Shaping a nanobody for a charged helical surface

How does a binder grip a surface where small nonpolar patches lie among long, charged side chains? It has to cover those patches without stranding a charge away from water or pressing it against a like charge. That was the problem posed by a helical site on a DUF2202 domain-containing protein from Methylococcaceae. All structures and outcomes here were predicted by computation, and none was measured in a laboratory.

The target sequence was: MHQTITHRLTDALQDEYKSRATYRKVNEKFGPVRPFINIVEAEGRHVDALIALFEKYQIPVPEHRWSERITVPDTFEQACLNAVADEKANTAMYDQLIAASPEPDIRRVLENLQSASRDRHLPAFERNASRQGKGGMRKHG

The starting nanobody was: QLQLVESGGGLVQAGGSMRLSCAASRNFYSYITGWHRQAPGKQRELVAKIVLGIIIYADSVKGRFTISRDNTKNTVYLQMNSLKVEDTAVYYCAAYDLVEERRYWGQGTQVTVSS

Computed backbone of the complex, before any changes:
Amino acid sequence: MHQTITHRLTDALQDEYKSRATYRKVNEKFGPVRPFINIVEAEGRHVDALIALFEKYQIPVPEHRWSERITVPDTFEQACLNAVADEKANTAMYDQLIAASPEPDIRRVLENLQSASRDRHLPAFERNASRQGKGGMRKHG
Amino acid sequence: QLQLVESGGGLVQAGGSMRLSCAASRNFYSYITGWHRQAPGKQRELVAKIVLGIIIYADSVKGRFTISRDNTKNTVYLQMNSLKVEDTAVYYCAAYDLVEERRYWGQGTQVTVSS
């Protein structure tokens, strides 16, 4: 079954909206720390790119209220582990959307966003989960 | 790696016009490109950007400013009409690479609008 352009773009956009809202909330709770500060900026640019496709195809841009629904875990380690799971899910979602997208302009954007999640965001969260979340105080050594 | 060089700024009378240019050191058609500005004592703000051929303007400049791009010259332009004193700022060319997740800035060019 072919998904419509509207459904494919909406799935991608809502996922990027959720990710950005989630990572902003992490920064609110734990301060502006890497990798969340860098990835929040990148998620904003992912949203920009998807919205441009909505405009090109004359599809109304949906609203969202993700910030009202996000719960940030008690520890930074758990926030990183949750982000790892989310970026893996994003990568899998993009596999499906790319496979369903014959349009070269849409496919190129989705591939770029998937590459960011798989090759940049996911490893960054993995590194920070293992480095920072072991319960010991880092400055003691 | 990507270098951006602005030109075209200067002094202009209110109600006048000015065109800014930003030359890129290589092809940047796949980048999100645009213009930002920073007035004294204020944060840098978006003026206009081109995202996959879609143009977005800040509300404060809609109808007065026009962004365009010439991919054969690797150049993005900002045509500024009906200039106001509050448009006085340093104007920066910007490009963002979605793949490398990297932002590039030019050096800035001063635009001063006198009453």

Residues are numbered sequentially along each chain, without an antibody numbering scheme. Each step was compared with the parent sequence, meaning the best design up to that point.

The first step, I32D in CDR1, underperformed the parent sequence in silico. The binder's Ile32 had rested against the target's Arg45, and with aspartate the complex could not be modelled reliably. An acid might seem a natural partner for arginine, but nonpolar contact probably mattered more here.

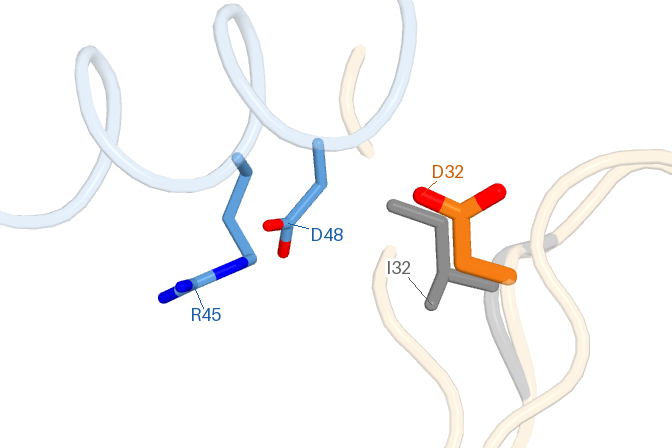
I32D near target Arg45 and Asp48, with the variant laid onto the earlier pose, the old side chain gray, the new one orange and target residues blue. Here and below, any dashes link polar atoms that lie close in one sampled model; the discussion ignores those that don't recur across predictions.

R103L, in CDR3, also underperformed. The binder's Arg103 had formed a salt bridge with target Glu41 while sitting near the like charge of Arg45. Leucine could supply neither the attraction nor the repulsion, and it left the binder without a dependable placement.

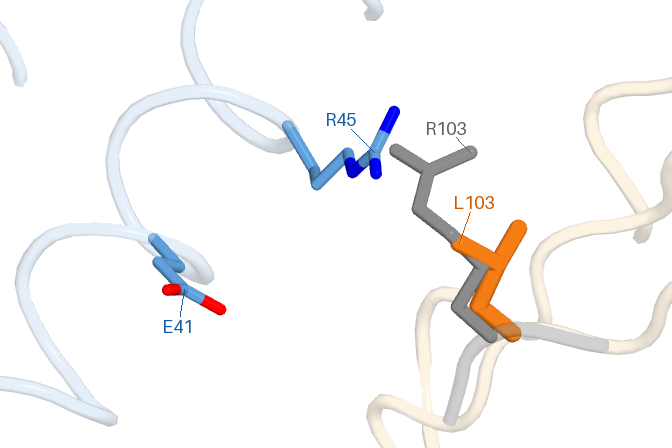
R103L beside target Glu41 and Arg45.

F28T/G53E/R103W outperformed in silico and became the parent sequence. Binder position 28 made no lasting contact before or after. In CDR2, Glu53 gained a salt bridge to target Lys56, while Trp103 lay against target Arg45 and hydrogen-bonded to Glu41. The binder's Lys49 no longer sat near Arg45, although its Val51 and Leu52 lost contact with target Asp48 and Ala49, respectively. Better charge matching plausibly helped, but this step could not apportion the credit.

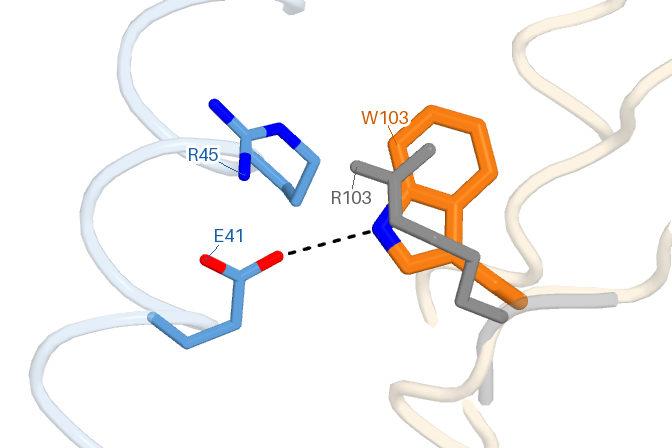
R103W beside target Glu41 and Arg45.

With I54V in CDR2, the design outperformed its parent, and the mutation was carried forward. Isoleucine had touched target Ala52 and Lys56; valine kept both and added Glu55. The shorter branched side chain may have sat more easily against the helix.

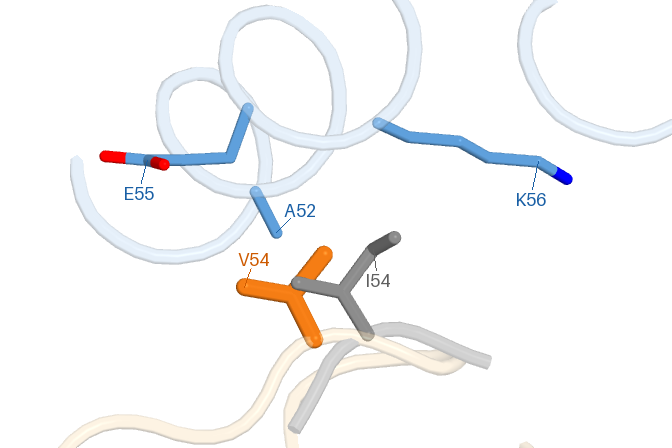
I54V with target Ala52, Glu55 and Lys56.

Y96W/L98I/E101Q, all in CDR3, underperformed by a wide margin. The binder's Tyr96 and Leu98 had both leaned on target Arg45, with Leu98 also reaching Ala49. Its Glu101 had nestled among target Ala42, Ala116 and Arg120, hydrogen-bonding to His46 and His121. These mutations looked conservative, yet together they yielded no trustworthy complex, and none could be blamed individually.

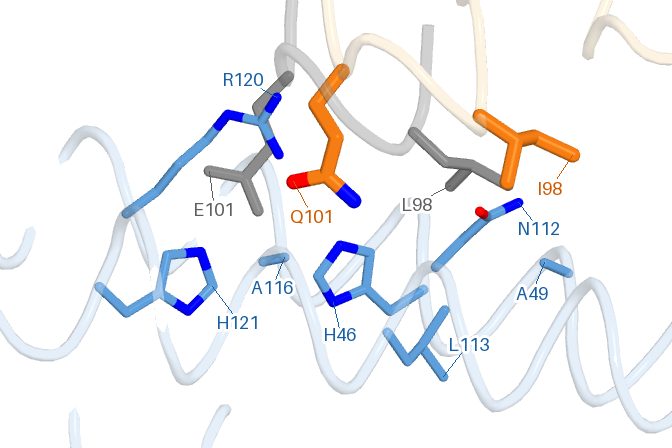
E101Q and L98I with target His46, Ala49, Asn112, Leu113, Ala116, Arg120 and His121.

The reversion W103R underperformed in silico. Arginine recovered the salt bridge to target Glu41, but replaced tryptophan's packing on Arg45 with a nearby positive charge. This step isolated position 103 and suggested that an aromatic face against Arg45 was worth more than the ion pair.

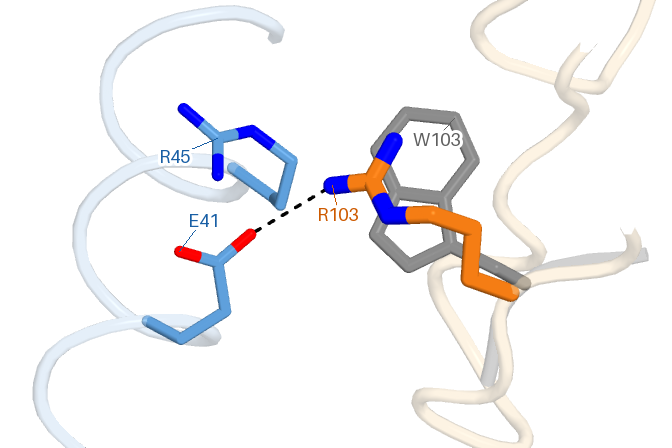
W103R beside target Glu41 and Arg45.

Y96E underperformed heavily. The binder's tyrosine had lain against target Arg45, and glutamate gave no reliable binding geometry. A ring offers arginine a broad surface and a possible cation–pi interaction, which an opposite charge apparently could not replace.

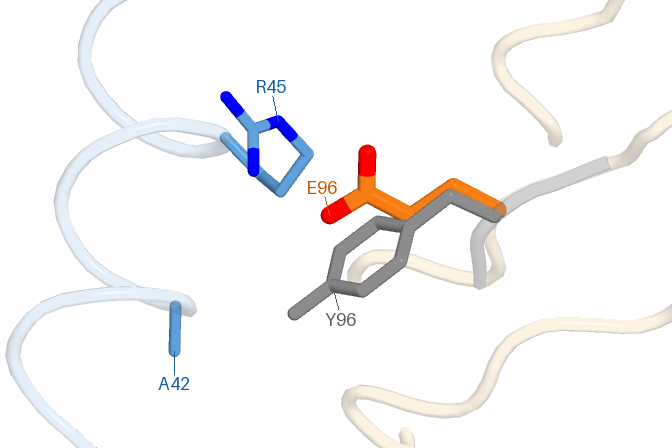
Y96E near target Ala42 and Arg45, with the variant laid onto the earlier pose.

Next came I32W, which greatly underperformed the parent sequence. Where isoleucine had fitted against target Arg45, tryptophan left the binder's placement uncertain. Nonpolar character alone seemed insufficient, perhaps because the indole was too bulky.

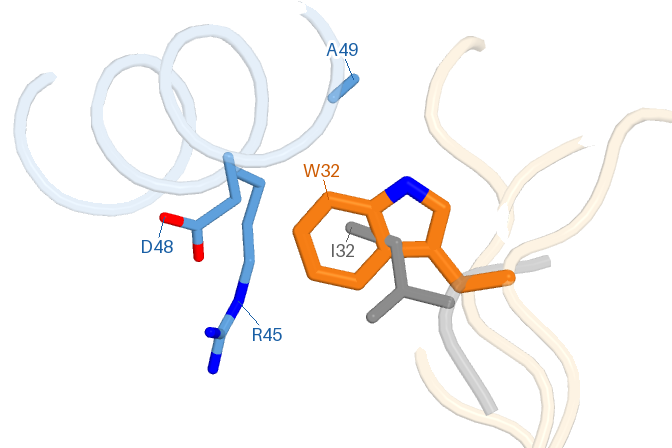
I32W with target Arg45, Asp48 and Ala49.

At the same position, I32R underperformed sharply in silico. The arginine formed a salt bridge with target Asp48, but the contact with Arg45 was gone and the binder sat differently. Taken with aspartate and tryptophan, this pointed to a need for a moderately sized, uncharged side chain.

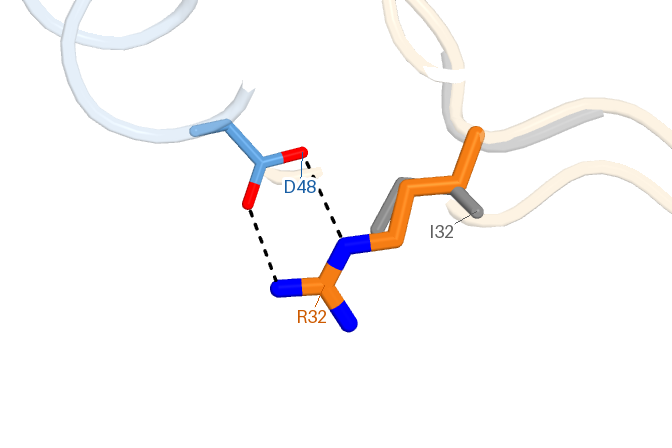
I32R beside target Asp48, with the old binder laid onto the new pose.

The W103Q variant underperformed its parent. Glutamine hydrogen-bonded to target Arg45 in place of tryptophan's packing, and the binder's Tyr29 gained a hydrogen bond to target Arg108. Those bonds apparently did not repay the loss of the ring, perhaps because water competes well for such partners.

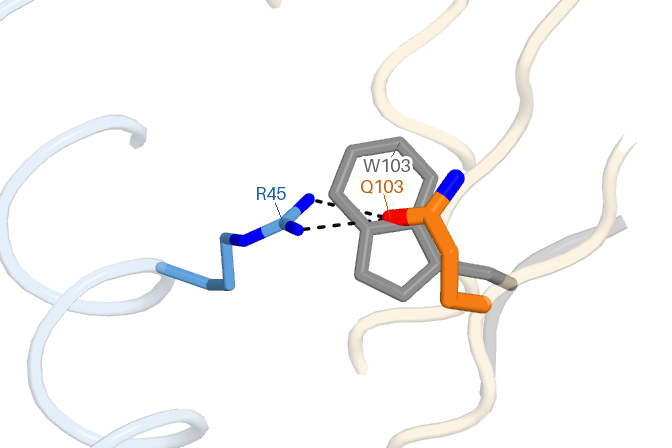
W103Q beside target Arg45.

Combining V51L/V54I/E101D gave a design that underperformed in silico. Binder position 51 shifted from target Ala52 to Ala49, and position 54 lost Glu55. The shorter Asp101 kept the hydrogen bonds to target His46 and His121, but no longer packed against Ala116, Arg120 or His121. Elsewhere, binder Leu52 lost target Leu53 and Val109, while Ser30 and Leu98 gained Arg108 and Leu113, respectively. Looser packing was a plausible cause, though the mutations were not separated.

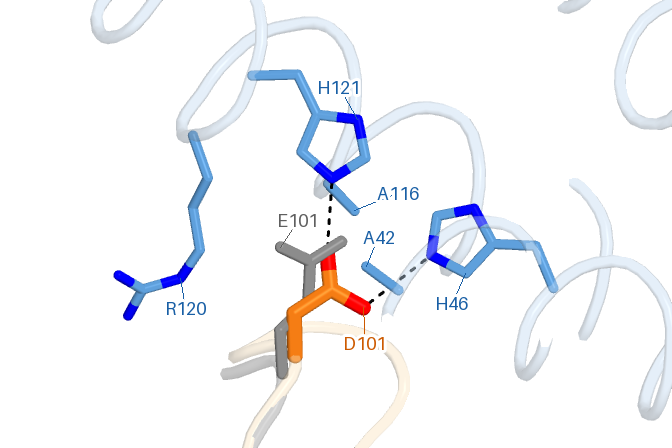
E101D with target Ala42, His46, Ala116, Arg120 and His121.

S30M/E101R/W103F underperformed severely, and no credible complex emerged. The binder's Ser30 had lacked a steady partner, and Trp103 had covered target Arg45. Replacing Glu101 put a longer, positive side chain at a position that had faced the target's histidines and Arg120. That made it a likely suspect, but an unproven one.

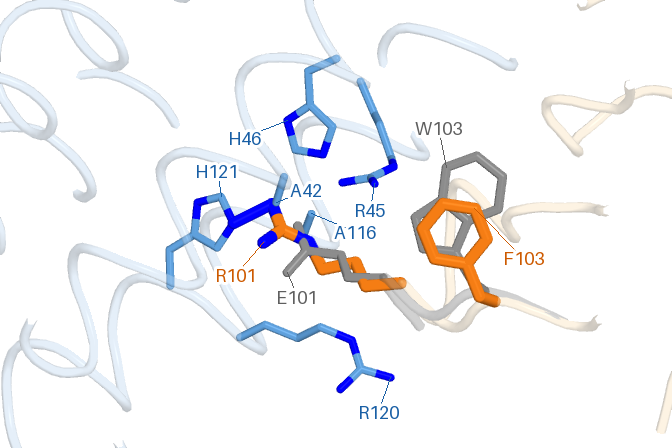
E101R and W103F with target Ala42, Arg45, His46, Ala116, Arg120 and His121.

V99G, in CDR3, outperformed by a wide margin in silico and became the parent sequence. Valine had touched target Asn112 and made a backbone hydrogen bond to Arg120, whereas glycine only grazed that helix. The new contacts lay elsewhere: binder Tyr96 hydrogen-bonded to target Arg45, Tyr29 hydrogen-bonded to target Lys56, and Glu53 packed against that same lysine. Removing the side chain, or freeing the backbone, may have let the whole binder settle better.

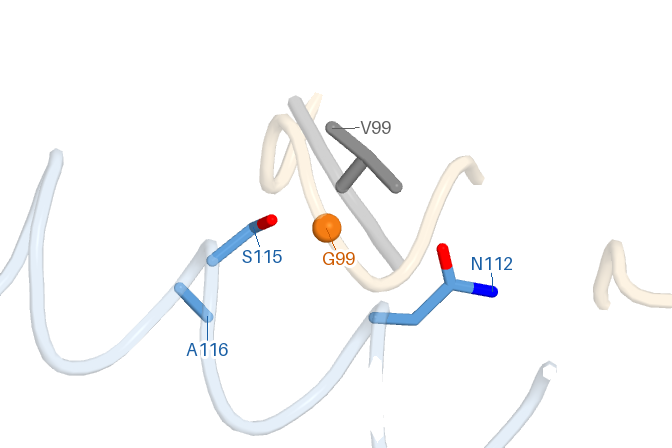
V99G with target Asn112, Ser115 and Ala116.

Against that parent, Y29F/V51N/W103Y greatly underperformed. Lacking a hydroxyl, binder Phe29 lost the hydrogen bond to target Lys56 and lay against Asp105 and Arg108. Asn51 stayed on target Ala52 and bonded to the backbone of Asp48, while Tyr103, like the tryptophan in this parent, only brushed Arg45. Binder Ile32 lost Arg45, Leu52 lost Val109, and Glu53 lost its salt bridge, so the disturbance was widespread and had no single identifiable source.

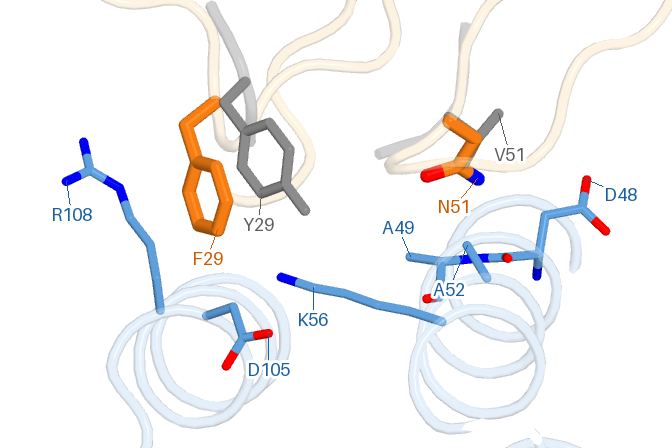
V51N and Y29F with target Asp48, Ala49, Ala52, Lys56, Asp105 and Arg108.

Y96D underperformed badly in silico. Tyrosine had supplied both packing and a hydrogen bond to target Arg45, and aspartate produced no dependable model of the complex. As with glutamate, an acid seemed a poor substitute for the ring.

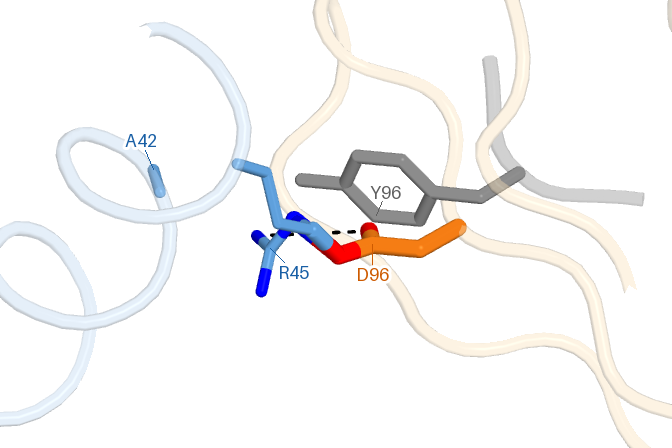
Y96D near target Ala42 and Arg45.

The CDR2 combination V51N/E53D/V54I underperformed by a large margin. Asn51 only skimmed target Asp48, Ala49 and Ala52, in the patch where valine had packed. Asp53 kept the salt bridge to target Lys56 but lost the packing, and Ile54 retained valine's contacts. Farther away, binder Ile32 and Leu98 lost target Arg45 and His46, respectively, suggesting that changes in this loop could unseat the others.

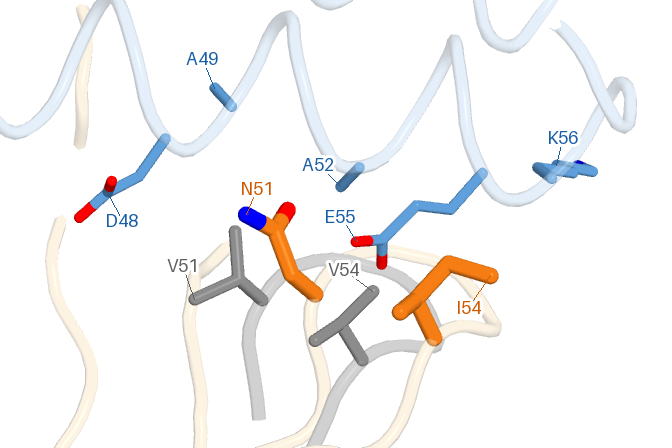
V51N and V54I with target Asp48, Ala49, Ala52, Glu55 and Lys56.

The best design of the series therefore carried F28T/G53E/I54V/V99G/R103W. It far outperformed the starting nanobody in silico, and its interface was predicted with confidence.

Its sequence was: QLQLVESGGGLVQAGGSMRLSCAASRNTYSYITGWHRQAPGKQRELVAKIVLEVIIYADSVKGRFTISRDNTKNTVYLQMNSLKVEDTAVYYCAAYDLGEERWYWGQGTQVTVSS

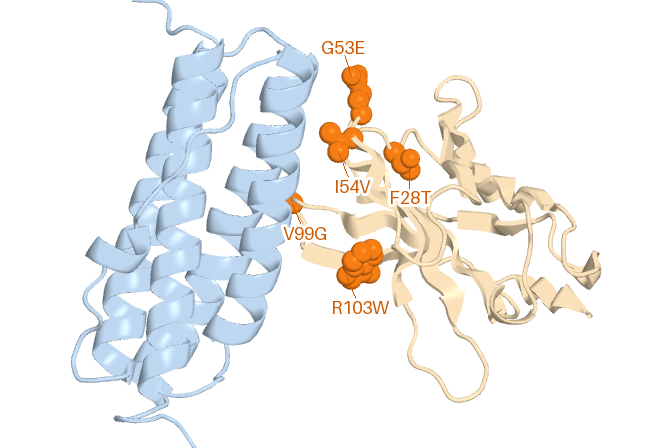
The whole final complex, with the target pale blue, the binder pale orange and side chains that differ from the start as orange spheres.

What, then, did this target want? Around its Arg45, the predictions favored uncharged packing from the binder: a medium aliphatic side chain at 32, tyrosine at 96 and leucine at 98. They preferred tryptophan to arginine or glutamine at 103, although its final contact was marginal. Glycine was favored over valine at 99, near a Glu101 that reached target His46 and His121.

In CDR2, the favored design covered target Ala52 with the aliphatic Val51, Leu52 and Val54. Charges flanked that patch, with binder Lys49 meeting target Asp48, and binder Glu53, joined by Tyr29, meeting target Lys56. Positions 49 and 52 were never varied, and 29, 51, 53, 98 and 101 changed only in combinations, so those preferences were less certain. The predictions argued against acids at 32 or 96, bulk or positive charge at 32, and giving up close packing for the sake of an extra salt bridge or hydrogen bond.